Client: The target is the CRISPR-associated protein Cse3 from Actinomycetes.

Target sequence: MYLTRAYLNPRRQGAIKLLGNPRALHALIMGCFPDQPPTPPGQTPPRVLWRLDADDVRRPVLWTVSPTRPDYTQLIEDAGWPAAQTPQWESKPYTPLLDRIETGQRYAFRLTASPTYRTASPAPDQRGRRLPHTTARHQLRWLTDKALKHGFTIPPAGAPDDIGPDGEVPLRLQLRHRGKNTFGKRDHKDKPIRVALTTATYEGALDVTDPQALRALLTTGIGQGRAYGCGLLTLARLNK

Starting nanobody: EVQLVESGGGLVQAGGSLRLSCVASGITVRTHQLAWYRQPPGNERDWVATIKGDLKGVADSVKGRFTVSRDNAKNTLYLQMNSLEPEDTATYYCWDWDSRIWGQGTLVTVSS

Consultant: All structures and binding changes here are computed rather than measured, reflecting how a structure prediction model rates each variant's interface.

Client: Numbering sequentially along each chain, what does p.Asp98Thr in the binder's CDR3 do?

Consultant: Predicted affinity is about the same, so the starting design remains the reference, the best so far. Asp98 only grazes the target's Arg141, and threonine finds no lasting partner. The negative charge here seems to contribute little.

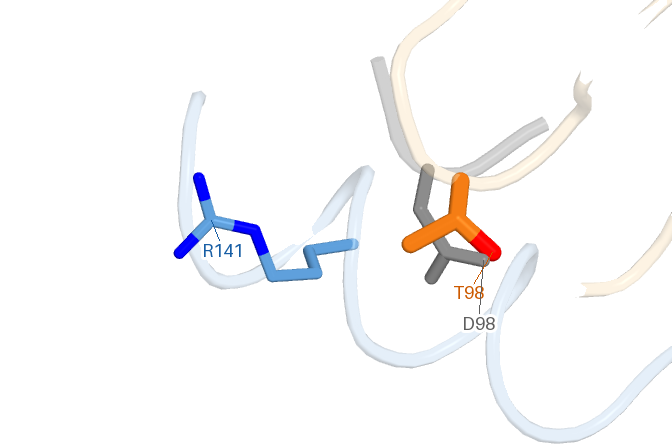
The p.Asp98Thr site with target Arg141, showing the old side chain in gray, the new one in orange and the target in blue. Here and below, any dashes link polar atoms that lie close in one sampled model; the description keeps to bonds found in a majority of the models.

Client: What about p.Asp98Ala at the same position?

Consultant: It ranks worse and is dropped. Aspartate's light touch on target Arg141 hardly explains that, and the alanine variant cannot be placed reliably. Since threonine is tolerated, the loop may prefer a polar side chain here.

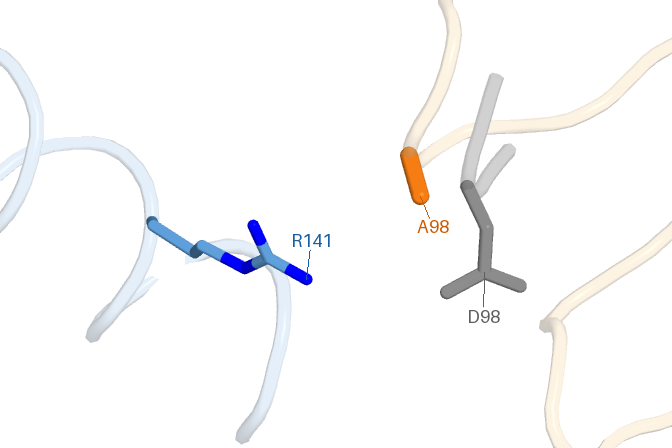
The p.Asp98Ala site with target Arg141.

Client: How does p.Trp97Glu, next door in CDR3, fare?

Consultant: It brings a predicted gain and becomes the reference. Trp97 rests against the target's Thr153, whereas glutamate lightly brushes target Arg141, Thr144, Ile154 and Leu171. A small acid may suit the surroundings of Arg141 better than a bulky ring does, although no salt bridge appears.

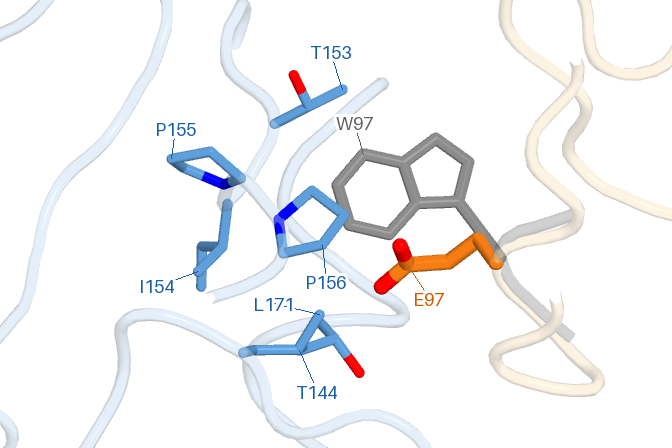
The p.Trp97Glu site among target Thr144, Thr153, Ile154, Pro155, Pro156 and Leu171.

Client: Staying in CDR3, what happens with p.Arg100Leu?

Consultant: Predicted affinity falls sharply, so arginine stays. In the reference, Arg100 lies against target Glu168 and Leu171, forms a salt bridge with Glu168, and shares a backbone hydrogen bond with target Val169. It also sits near the like charge of target Arg141. Leucine would remove that repulsion but also the salt bridge, which may matter more. The variant has no dependable pose to confirm this.

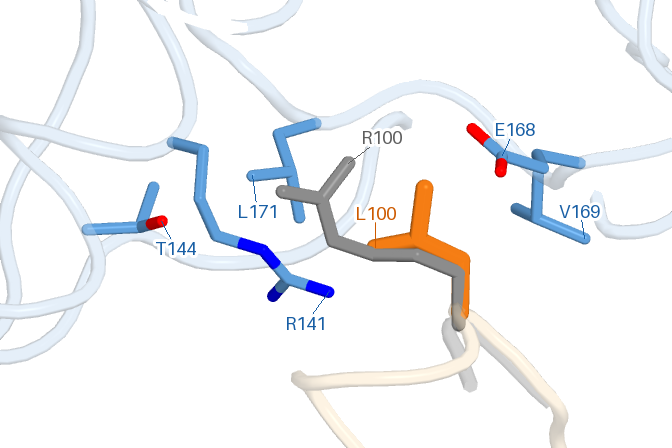
The p.Arg100Leu site with target Arg141, Thr144, Glu168, Val169 and Leu171.

Client: And a polar residue there, p.Arg100Gln?

Consultant: That is a large predicted loss too, and the reference holds. How this variant docks is uncertain. Glutamine can form hydrogen bonds, but it is shorter than arginine and offers target Glu168 no opposite charge, so polarity alone appears insufficient.

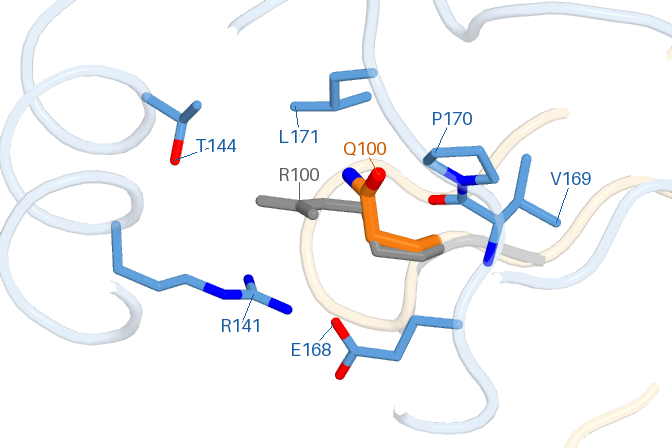
The p.Arg100Gln variant laid onto the earlier design's pose, with target Arg141, Thr144, Glu168, Val169, Pro170 and Leu171.

Client: Over in CDR2, what is the effect of p.Ala59Asn?

Consultant: The predicted effect is strongly positive, and Asn59 joins Glu97 in the reference. Alanine only skims the target's Thr103 and Gly104, while asparagine settles against Gly104. Glycine leaves its backbone accessible, so a longer polar side chain may fit that loop more closely. Still, this modest contact change does not fully explain so large a gain.

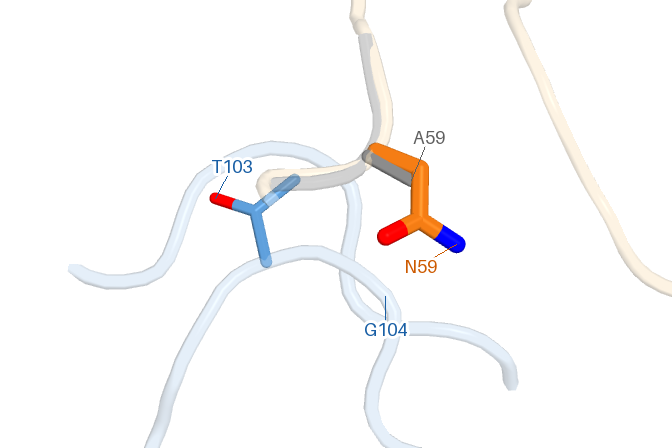
The p.Ala59Asn site beside target Thr103 and Gly104.

Client: On that background, how does p.Arg100Tyr rank?

Consultant: Far worse, so it is set aside. Tyrosine keeps arginine's contact with target Leu171 and adds one with Pro170, but loses the packing and salt bridge with Glu168. The binder's Asp98 also ends up near the target's Asp145, pairing like charges. Aromatic packing apparently cannot make up for these changes.

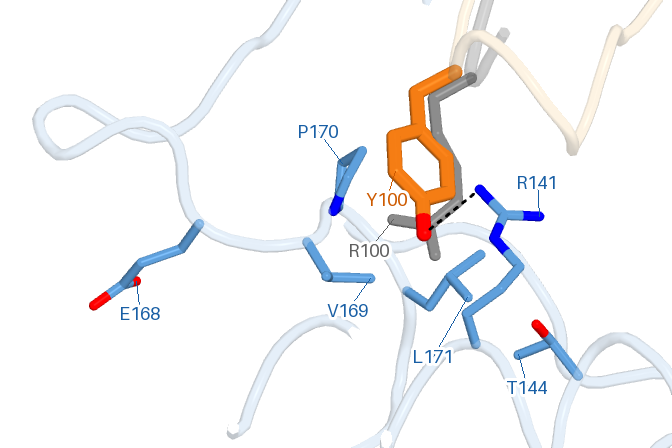
The p.Arg100Tyr site with target Arg141, Thr144, Glu168, Val169, Pro170 and Leu171.

Client: What does a small side chain do there, with p.Arg100Ala?

Consultant: Predicted affinity is much lower, and Arg100 is retained. No trustworthy pose emerges, but a methyl group could neither pair with target Glu168 nor offer Leu171 much surface. The replacements so far suggest that this position needs positive charge, probably with reach as well.

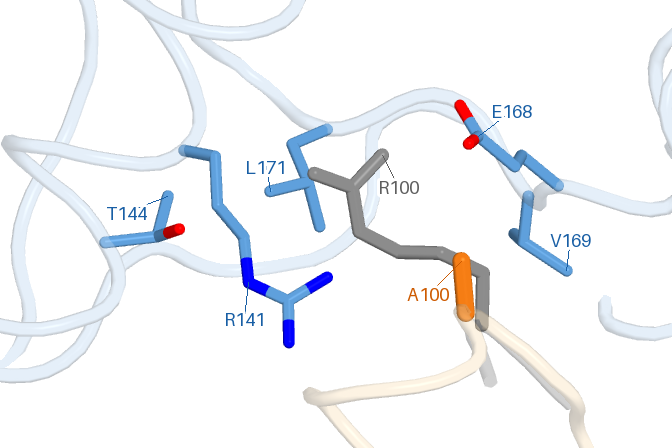
The p.Arg100Ala site with target Arg141, Thr144, Glu168, Val169 and Leu171.

Client: The next round is p.Leu55Glu, in CDR2. What is the result?

Consultant: A large predicted loss, leaving the reference unchanged. Leu55 leans on the target's Leu148 and Lys149. Glutamate keeps only the Lys149 contact, without forming a salt bridge. The binder's Arg100 regains its backbone hydrogen bond to target Val169, which the current reference lacks, but that does not compensate. The likely cost is trading hydrophobic contact with Leu148 for a charge beside it.

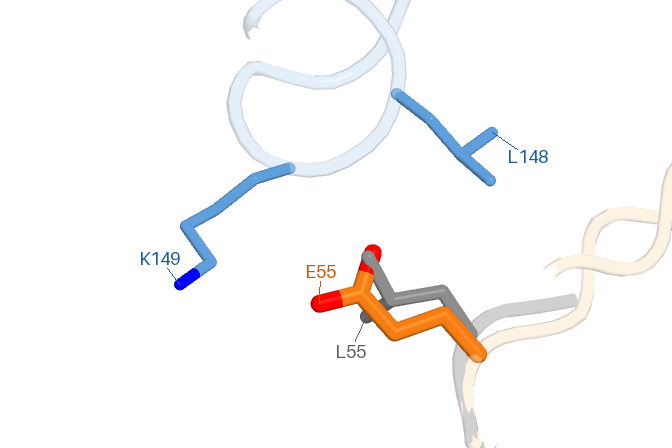
The p.Leu55Glu site with target Leu148 and Lys149.

Client: How about two substitutions together, p.Leu55Ile/p.Arg100Gln?

Consultant: The pair ranks far worse and is not kept. Its placement is too uncertain to tell whether isoleucine preserves leucine's contacts with target Leu148 and Lys149. Gln100 gives up the salt bridge to target Glu168 and carries a large predicted loss alone in an earlier round, so it could account for this result. Isoleucine cannot be judged separately.

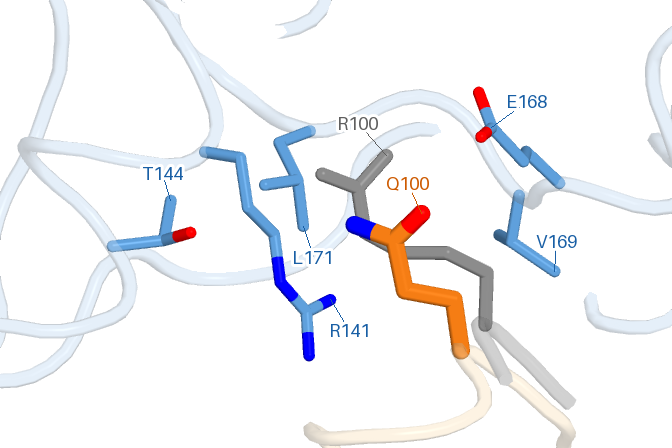
The p.Arg100Gln substitution of this pair, with target Arg141, Thr144, Glu168, Val169 and Leu171.

Client: And p.Leu55Thr by itself?

Consultant: The predicted effect is neutral, so the reference keeps leucine. Threonine lets go of target Lys149 but still sits against Leu148, the reverse of glutamate. That comparison suggests Leu148 is the more valuable partner, and that a small uncharged side chain with a methyl group can serve it.

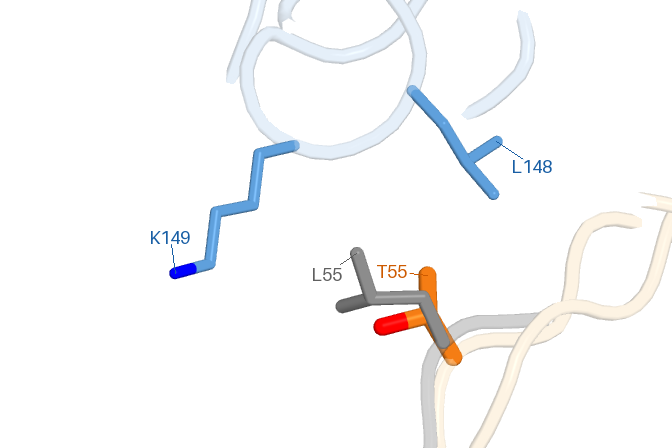
The p.Leu55Thr site with target Leu148 and Lys149.

Client: What comes of p.Leu55Val/p.Arg100Tyr?

Consultant: Predicted affinity falls steeply, and neither substitution is carried forward. Without a reliable pose, the fate of the old contacts with target Leu148, Lys149 and Leu171 is unknown. Tyr100, which cannot form the salt bridge to target Glu168, is the likelier cause given its own round. Valine's part remains open.

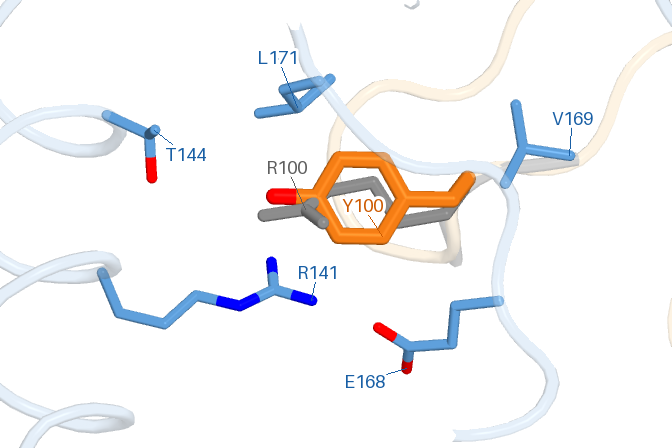
The p.Arg100Tyr substitution of this pair, laid onto the earlier design's pose, with target Arg141, Thr144, Glu168, Val169 and Leu171.

Client: Elsewhere in CDR2, what does p.Val58Phe do?

Consultant: Its predicted effect is strongly negative, so valine stays. Both residues make only glancing contact with target Thr103, so the ring adds no real packing. Meanwhile the binder's Asp60 loses a hydrogen bond to the backbone of Thr103. The extra bulk may disturb this stretch of the binder, but the contacts do not clearly account for the size of the loss.

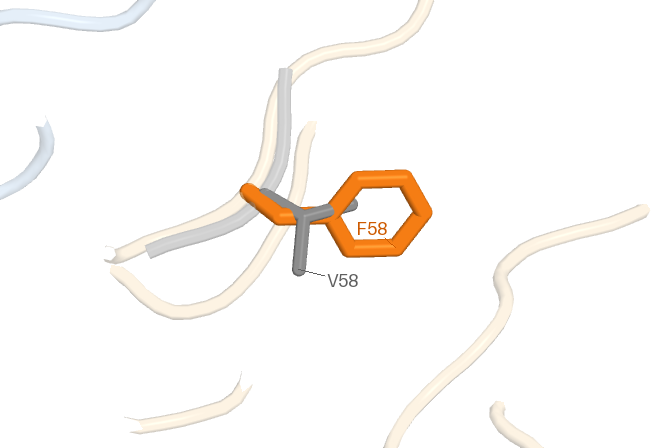
The p.Val58Phe site, with no target residue close enough to be drawn.

Client: How does p.Gly57Tyr/p.Asp98Asn, spanning CDR2 and CDR3, compare?

Consultant: Predicted affinity rises, making this the new reference. Gly57 scarcely reaches target Thr209, whereas tyrosine lies against both Thr209 and Leu148. At position 98, a hydrogen bond from the binder's backbone to target Arg141 is present before and after.

Elsewhere, binder Arg45 gains a hydrogen bond to the backbone of target Gly158, binder Tyr93 meets target Pro160, and binder Arg100 packs against target Arg141. In exchange, binder Leu55 leaves target Leu148 and Lys149, and binder Asp60 loses the same bond as in the previous round, which suggests that bond is dispensable. Tyrosine plausibly takes over from Leu55 in covering Leu148, but neither substitution is tested alone, so neither can take the credit.

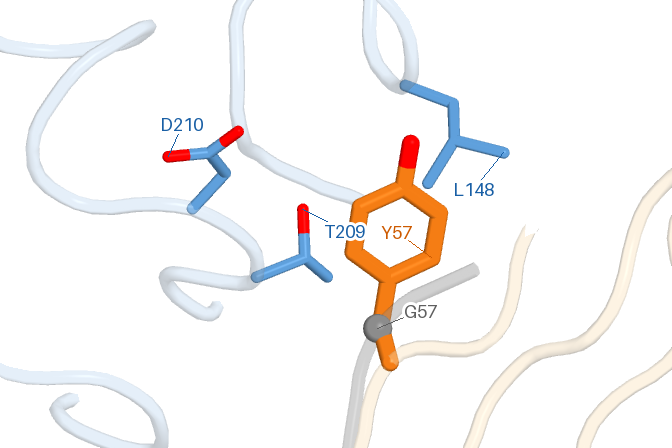
The p.Gly57Tyr substitution of this pair, with target Leu148, Thr209 and Asp210.

Client: Which design is best overall?

Consultant: The one carrying p.Gly57Tyr/p.Ala59Asn/p.Trp97Glu/p.Asp98Asn. It ranks far better than the start, and its interface is predicted with confidence.

Final sequence: EVQLVESGGGLVQAGGSLRLSCVASGITVRTHQLAWYRQPPGNERDWVATIKGDLKYVNDSVKGRFTVSRDNAKNTLYLQMNSLEPEDTATYYCWDENSRIWGQGTLVTVSS

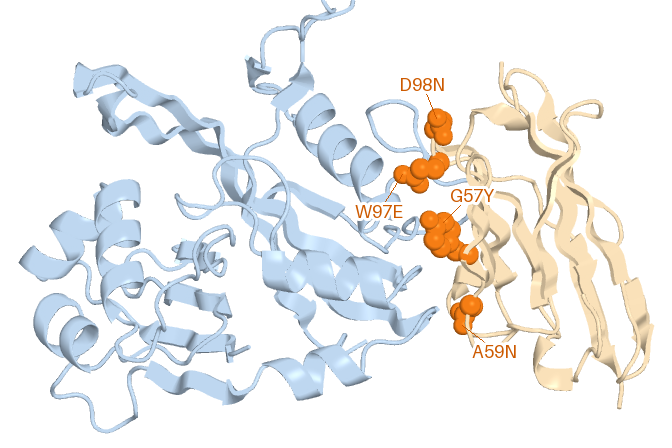
The whole final complex, with the target in pale blue, the binder in pale orange and the side chains that differ from the start as orange spheres.

Client: What does this target want from a binder?

Consultant: The predictions favor a broad interface that draws heavily on the framework. Binder Tyr37, Tyr93, Trp95 and Trp102 together cover a hydrophobic patch formed by target Pro156, Pro160, Val169 and Leu171. Binder Trp47 lies across target Thr103, Gly104, Asp207 and Thr209. Among the polar contacts, binder Glu44 forms salt bridges with target Arg106 and Arg172, binder Arg45 hydrogen bonds to target Arg106 and Gly158, and binder Asp60 pairs backbones with target Thr103. These binder positions are never varied, so their importance is inferred from contacts alone.

The clearest tested preference is arginine at binder position 100, long and positive enough to pair with target Glu168 while lying along Leu171. The predictions also favor keeping target Leu148 covered, as binder Gln33, Thr50, Lys52 and Tyr57 do in the final design. They prefer asparagine to alanine at binder position 59 and glutamate to tryptophan at 97, and they accept a small polar residue at 98. Tyr57 and Asn98 are supported only as a pair.

On the same predictions, the changes to avoid in the binder are an uncharged residue at 100, glutamate at 55, a bulky phenylalanine at 58 and alanine at 98.